# An antibody Fv against a peptidase M15A domain

A glycine, with no side chain to offer, lay in a loop at the heart of this site on a bacterial peptidase M15A C-terminal domain-containing protein. Around it were charged, polar and hydrophobic residues from loops and helices.

Target: MTGATANLSPALMAVLTELEQRMGFELRIDSGYRDPTHNEDVGGVEGSEHTHDPADAADVFCQRSITRFRMLHHLLAMGVRRIGIGKTFVHVGVSTSHPQDVCWTYDKGK

Starting Fv: VH: EVQLVESGGGLVQPGGSLRLSCAASGFDFTVYFLHWVRQAPGKGLEWVGLIRPSTGSTIYDPKFQDRATISADNSKNTAYLQMNSLRAEDTAVYYCARNEDGYLAYWGQGTLVTVSS VL: DIQMTQSPSSLSASVGDRVTITCRASRDISIELNWYQQKPGKAPKVLIYYASTLAEGVPSRFSGSGSGTDYTLTISSLQPEDFATYYCLQTYENPYTFGQGTKVEIK

Predicted structure:
């Protein structure tokens, strides 16, 4: 596991570690913990799972359509209830204080 | 191009030990998990275990766990399978394979280990 | 461990025949079932991964289907180069386990 791995919650780390095992390769974390200023600078919403301390979300690099499908398959099988789909990443969320059983996409050009 | 090349097979006596090598090229060695699979002559495929080169972490099929050691040398892009206390039933072609997206996508040509007195 | 039962263990077929091979898992493997082709003296080659996804460069006469515990590899019109041994592999949990193989022979 490489990239923005600092200050991730134990629950999130457990999910990412298991996902890594199921995918058979090292995950690249493009975004993890964001302080509120950083979160605002990258266009994150107020109260984002990324701003929890430790963070309850990670944006996992994912570019290939086939890899994205397998990543989603495993996340759902592991009981992850918050998933965001970006063009080059998958948001993995484990917050219990946000809406559950949701999968969303990100707006183009934002 | 992804390549995996096994070596180190040969004739060994029962009770002996052998270390097999899997030389990898064409990809970032520390990113992908590597697996060992064997096939006894005229028999099916059998999974031995895996290594995660970035951490050295390993998982084995329980039937090999007391006699097999998988390791990696990241400076040489090479994984190893050490087998100890060899028996006749360990006679097999040993393959290494690279995981991709949760399946074994790339395979080496294999190396033959023959255990006989 | 998950046991994989592959059938038949061998079959004889002619060029142009439709061939069907099955694998049954001892527990639900949630489409994490892969199919491999192996010719004598060669390493296995992936044909199908995740039950139904055709690997790159594999001819479209190969297809996979199934879910839960029951999975099928189909060759719609057998070609001379398809005479080989076929294996299923579950990758749902460690240890990975193979079916015992199906040898497809010329009639």
């Amino acid at each position: 596991m490489t990239g923005a791995t600092a200050n991730l919650s134990p629950a999130l780390m457990a999910v990412l570690t298991e996902l890594e095992q199921r995918m058979g390769f090292e995950l690249r974390i493009d975004s993890g913990y964001r302080d509120p200023t950083h979160n605002e600078d990258v266009g994150g919403v107020e109260g984002s799972e990324h701003t929890h301390d430790p963070a309850d979300a990670a944006d996992v690099f994912c570019q290939r359509s086939i890899t994205r499908f397998r990543m989603l398959h495993h996340l759902l099988a592991m009981g992850v209830r918050r998933i965001g789909i970006g063009k080059t990443f998958v948001h993995v969320g484990v917050s219990t204080s946000h809406p559950q059983d949701v999968c969303w996409t990100y707006d183009k050009g934002k | 191009e992804v390549q995996l090349v096994e070596s180190g097979g040969g004739l060994v006596q029962p009770g002996g030990s052998l270390r097999l090598s899997c030389a990898a090229s064409g990809f970032d060695f520390t990113v992908y998990f590597l697996h060992w699979v064997r096939q006894a002559p005229g028999k099916g495929l059998e999974w031995v275990g895996l290594i995660r080169p970035s951490t050295g972490s390993t998982i084995y099929d329980p039937k090999f766990q007391d006699r097999a050691t998988i390791s990696a040398d990241n400076s040489k892009n090479t994984a190893y399978l050490q087998m100890n206390s060899l028996r006749a039933e360990d006679t097999a072609v040993y393959y290494c394979a690279r995981n991709e997206d949760g399946y074994l996508a790339y395979w080496g040509q294999g190396t033959l280990v023959t255990v006989s007195s | 461990d998950i046991q994989m039962t592959q059938s038949p263990s061998s079959l004889s077929a002619s060029v142009g025949d439709r061939v069907t091979i099955t694998c049954r898992a001892s527990r639900d493997i949630s489409i994490e079932l892969n199919w491999y082709q192996q010719k004598p003296g060669k390493a296995p080659k992936v044909l199908i991964y995740y039950a139904s996804t055709l690997a790159e460069g594999v001819p479209s006469r190969f297809s996979g289907s199934g879910s839960g515990t029951d999975y099928t590899l189909t060759i719609s019109s057998l070609q001379p180069e398809d005479f080989a041994t076929y294996y299923c592999l579950q990758t749902y949990e460690n240890p990975y386990t193979f079916g015992q193989g199906t040898k497809v022979e010329i009639k």

Every verdict on binding here came from evaluating the interfaces of predicted structures, and neither structures nor outcomes were measured. H: and L: mark the antibody's heavy and light chains, each numbered sequentially; unprefixed residues, including that glycine, G24, belong to the target. Each design was built on the best design so far and compared with it.

## 1. H:F33I/L:I31K

H:F33 lay against E20, Q21, G24 and F25, making a backbone hydrogen bond with G24, while L:I31 rested on H73. Swapping them for isoleucine and lysine was predicted to be strongly deleterious. No reliable complex emerged, perhaps because a branched side chain could not replace the flat ring.

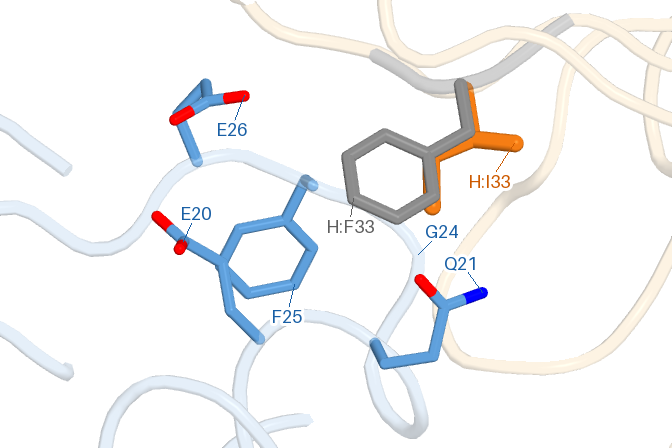
H:F33I laid onto the earlier pose near E20, Q21, G24 and F25, with the old side chain gray, the new one orange and target residues blue. Throughout, dashed lines are the polar contacts of just the one model drawn; the text counts only contacts that most of the models share.

## 2. H:V31I/H:G102K

H:V31 and H:G102 made backbone hydrogen bonds with E26 and M23, respectively. With both enlarged, the modelled interface deteriorated sharply. The Fv's placement became uncertain; a backbone so close to the target may have left no room for lysine.

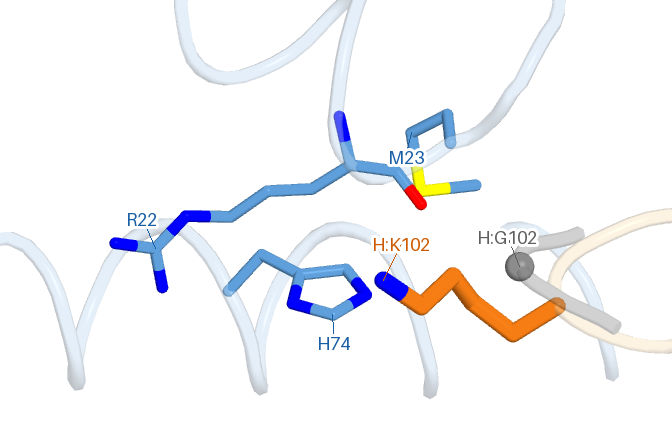
H:G102K laid onto the earlier pose near R22, M23 and H74.

## 3. H:R52K/L:S30R/L:I31L

H:R52 formed salt bridges with E20 and E26, while L:S30 hydrogen-bonded to H73 through backbone and L:I31 leaned on it. The triple swap was predicted to be highly deleterious, leaving no trustworthy pose. Lysine keeps the charge but may not span both glutamates as arginine's broad guanidinium can.

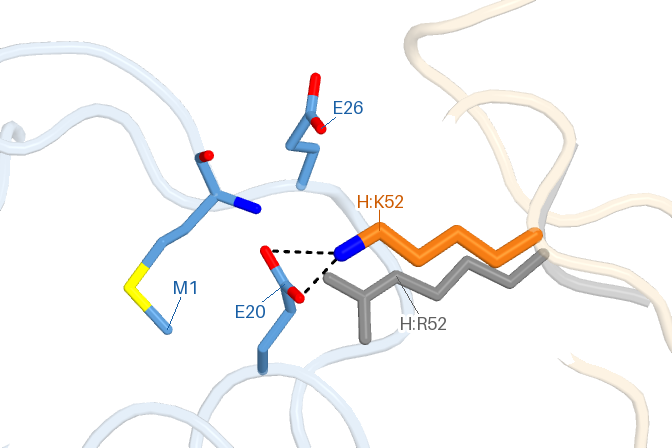
H:R52K with M1, E20 and E26.

## 4. H:D101L/L:S30E

H:D101 paired with R64 and hydrogen-bonded to T67 and the M23 backbone; L:S30 held H73. The modelled interface improved, and both swaps were carried forward.

H:L101 kept the backbone bond and nestled against F25, I66, T67 and R70, while L:E30 only grazed H73. L:E32 lost its hold on H73, and L:Y49 its packing against I66. Burying nonpolar surface may have repaid the lost polar bonds, though neither swap was tested alone.

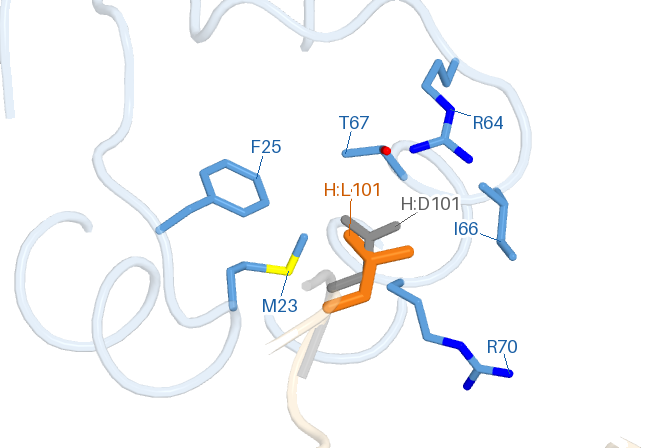
H:D101L with F25, R64, I66, T67 and R70.

## 5. H:F33Y/H:R52N

H:F33 covered the surface around G24, and H:R52 bridged E20 and E26. A large deterioration of the modelled interface followed these swaps, with no dependable docking. Asparagine is short and uncharged, which could explain the result whether or not tyrosine's hydroxyl was tolerated.

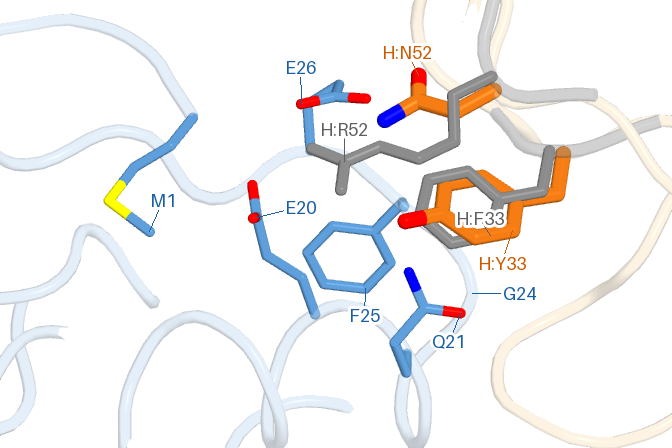
H:F33Y/H:R52N laid onto the earlier pose near E20, G24, F25 and E26.

## 6. H:V31Y/H:G102I/L:E32Y

H:V31 and H:G102 bonded to the target backbone, and L:E32 now hydrogen-bonded to H74. Adding bulk at all three was predicted to be severely deleterious. The complex could not be modelled with confidence, and crowding beside M23 was one possible cause.

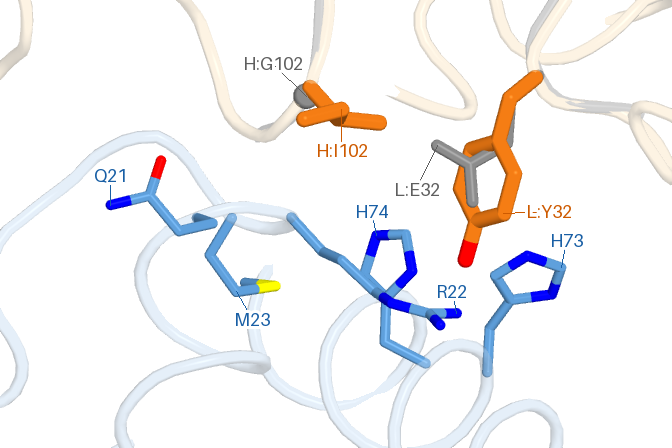
L:E32Y/H:G102I laid onto the earlier pose near M23, H73 and H74.

## 7. H:F33R/L:Y49H

H:F33 lay over G24 and its neighbours, whereas framework residue L:Y49 only brushed I66. The modelled interface deteriorated greatly, and no convincing pose remained. Loss of the central ring seemed the likelier cause.

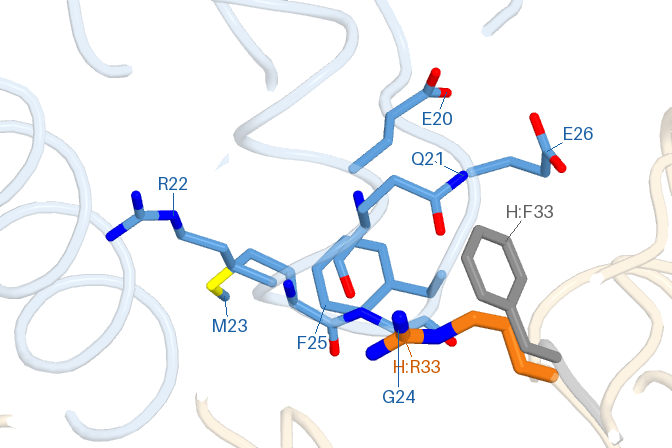
H:F33R laid onto the earlier pose near E20, Q21, G24 and F25.

## 8. H:S54N/L:Y92R

H:S54 hydrogen-bonded to E26, and L:Y92 made glancing contact with R22. This pair was predicted to be strongly beneficial and was kept.

H:N54 still touched E26 but without the hydrogen bond, and L:R92 brought a positive charge near the positive R22. These contacts did not explain the gain.

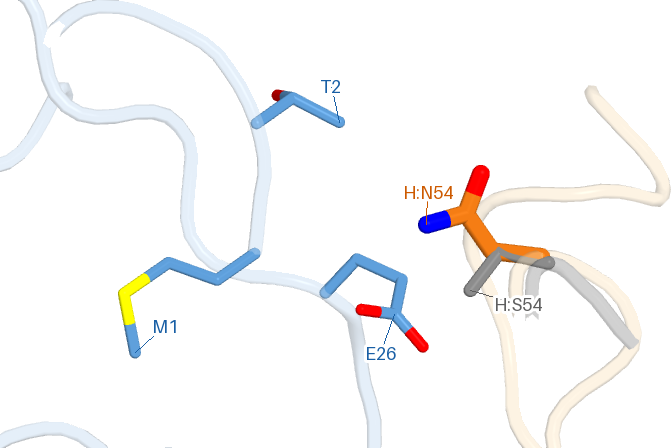
H:S54N with M1, T2 and E26.

## 9. H:N54R/H:L101D/L:E32P

H:N54 rested on E26, H:L101 lay against I66, T67 and R70, and L:E32 skimmed H74. Together the swaps were predicted to be beneficial, making this the best design so far.

H:R54 reached T2 as well as E26, and the restored H:D101 regained its bonds to R64 and T67. L:P32 lightly touched H73 and H74. Elsewhere, L:E30 gained a salt bridge with R22 and a backbone hydrogen bond to H73, and L:T53 bonded to R70. This richer polar network may account for the gain, so aspartate was not shown to beat leucine on its own.

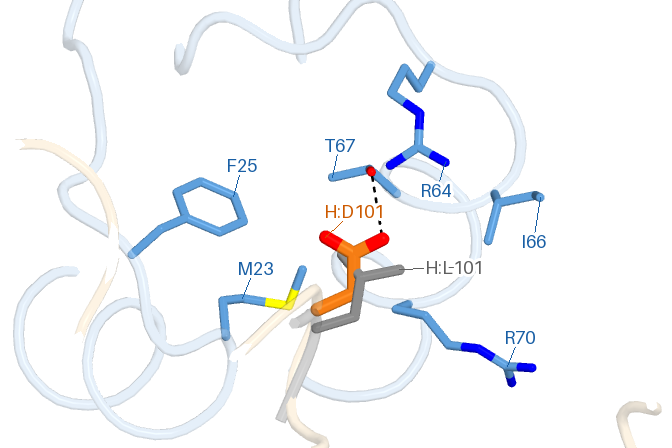
H:L101D with M23, R64, I66, T67 and R70.

## 10. H:R54S/L:R92K

H:R54 lay against T2 and E26, and L:R92 sat near R22. The swaps were predicted to be neutral and were not adopted. H:S54 recovered its hydrogen bond to E26, L:K92 preserved the like-charge approach, and H:D101 lost its backbone bond to M23. Small gains and losses may have cancelled.

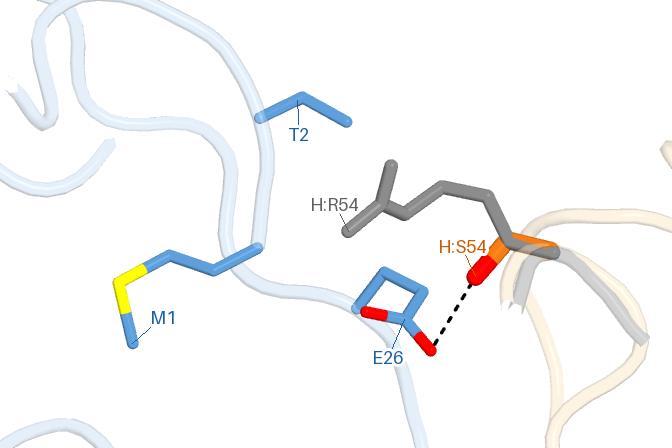
H:R54S with M1, T2 and E26.

## 11. H:R54Y/H:D101W/L:Y49Q

H:R54 touched T2 and E26, H:D101 engaged M23, R64 and T67, and L:Y49 was marginally in contact with I66 and R70. Here the modelled interface deteriorated.

H:Y54 kept similar contacts. H:W101 spread onto F25 and I66 but gave up the R64 salt bridge, and L:Q49 bonded to R70 as L:T53 let go. Since leucine had also lacked that bridge in an improved design, tryptophan's bulk or the other swaps were plausible causes.

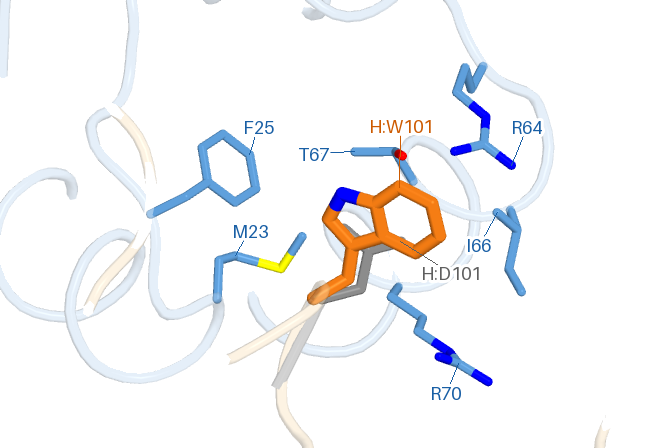
H:D101W with M23, F25, R64, I66 and T67.

## 12. H:T30I/H:G102L

H:T30 scarcely reached E26, while H:G102 bonded to the M23 backbone. The prediction was strongly deleterious, with no credible binding arrangement. Suspicion fell mainly on the more closely engaged glycine position.

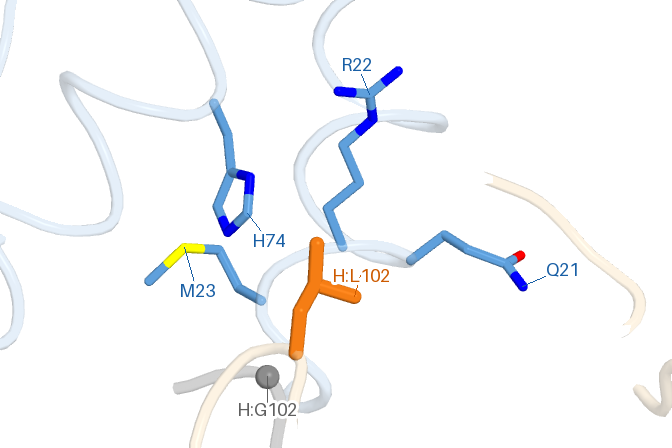
H:G102L with Q21, R22, M23 and H74.

## 13. H:G102L/L:T53I

The same swap of the glycine beside M23 was paired with one at L:T53, which hydrogen-bonded to R70. Again the modelled interface deteriorated steeply and the pose was uncertain. The shared leucine was the simplest explanation, although isoleucine also removed the hydroxyl available to R70.

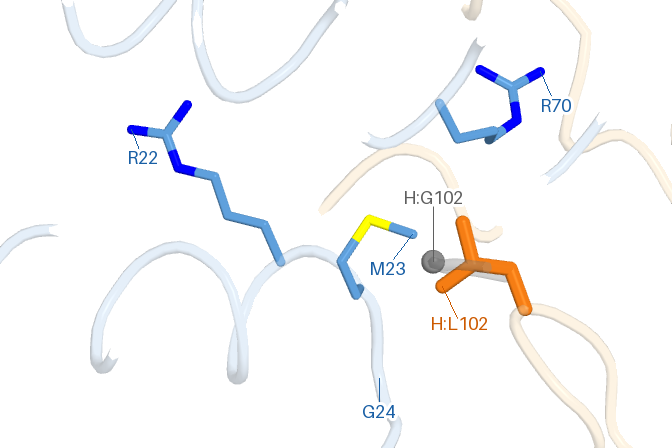
H:G102L with R22, M23, G24 and R70.

## 14. H:N99S/H:E100R

H:N99 rested against G24, and H:E100 formed a salt bridge with R64. Changing both was predicted to be markedly deleterious.

H:S99 hydrogen-bonded to the G24 backbone, but H:R100 faced R64 with a like charge. H:R52 gained a bond to Q21 while losing its bridge to E26, and the H:D101–M23 backbone bond and L:E30–R22 bridge also disappeared. Repulsion may have displaced the loop and disturbed the wider network.

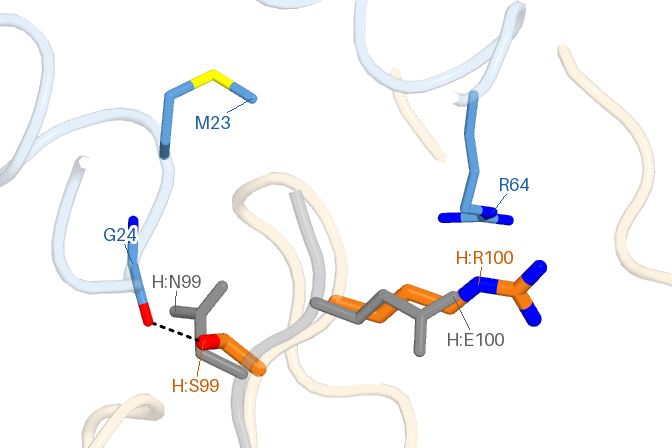
H:N99S/H:E100R with M23, G24 and R64.

## 15. L:Y50E/L:N94T

L:Y50 lay against R70 and H74 and hydrogen-bonded to the latter; L:N94 just reached Q21. The modelled interface deteriorated drastically, leaving the docking unresolved. Glutamate might complement R70 in charge, but probably could not replace the ring's surface.

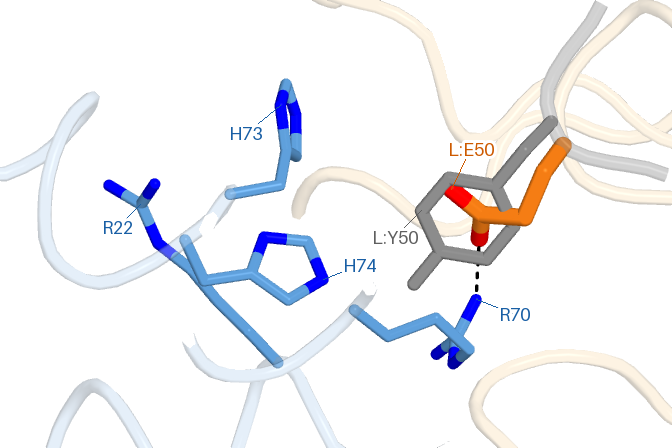
L:Y50E with R22, R70, H73 and H74.

## 16. H:G102W/L:Y50F

H:G102 sat against the M23 backbone, and L:Y50 engaged R70 and H74. These swaps were predicted to be very deleterious, and no secure pose was found. Phenylalanine lacks tyrosine's hydrogen-bonding hydroxyl, but crowding by tryptophan could have sufficed.

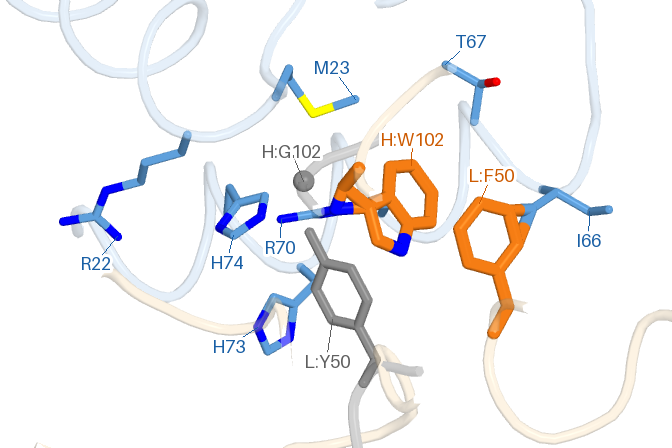
H:G102W/L:Y50F with M23, R70, H73 and H74.

## 17. H:F33L/H:D101P

H:F33 spanned E20, Q21 and G24 through E26, while H:D101 bonded to M23, R64 and T67. The modelled interface deteriorated badly, with no believable complex. Leucine removed the aromatic face, and proline, which lacks an amide hydrogen and constrains the backbone, may have disrupted the pairing with M23.

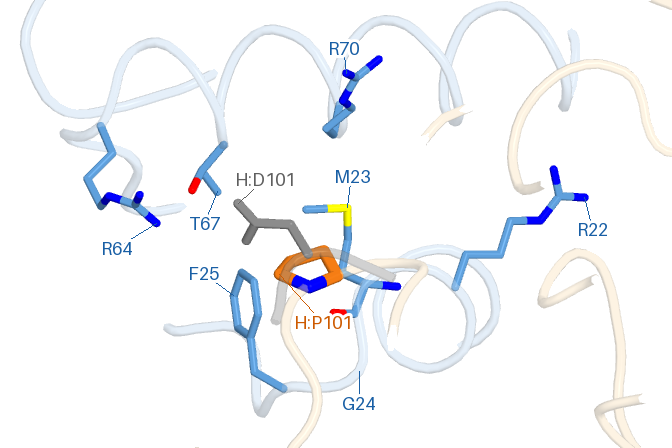
H:D101P laid onto the earlier pose near M23, R64 and T67.

## What the target wants from a binder

Design 9 was the best overall. It differed from the start by H:S54R/L:S30E/L:E32P/L:Y92R, and its confidently modelled interface was predicted to be far better.

Final Fv: VH: EVQLVESGGGLVQPGGSLRLSCAASGFDFTVYFLHWVRQAPGKGLEWVGLIRPRTGSTIYDPKFQDRATISADNSKNTAYLQMNSLRAEDTAVYYCARNEDGYLAYWGQGTLVTVSS VL: DIQMTQSPSSLSASVGDRVTITCRASRDIEIPLNWYQQKPGKAPKVLIYYASTLAEGVPSRFSGSGSGTDYTLTISSLQPEDFATYYCLQTRENPYTFGQGTKVEIK

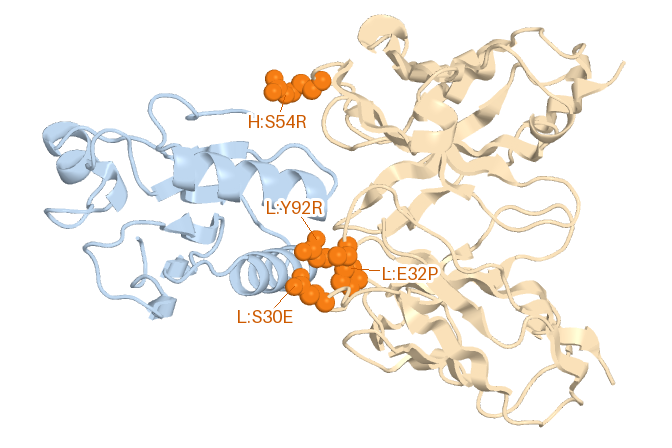
The whole final complex, with the target pale blue, the binder pale orange and side chains that differ from the start as orange spheres.

The predictions favored close backbone pairing with M23, G24 and E26, supplied by H:D101, H:G102, H:F33 and H:V31. Around this core they favored phenylalanine at H:33 over G24, arginine at H:52 between E20 and E26, and an acid at H:100 facing R64. On the light chain, the preferred arrangement had L:Y50 against R70 and H74, L:T53 bonding to R70, and L:E30 pairing with R22.

H:54 appeared tolerant, and H:101 took either aspartate or leucine in improved designs. A positive residue at L:92 featured in the best designs, for reasons the contacts left unclear.

The predictions argued against any side chain at H:102, replacement of H:F33, H:R52 or L:Y50, and a positive charge at H:100. Because every swap came with others, these preferences remain inferences from combinations.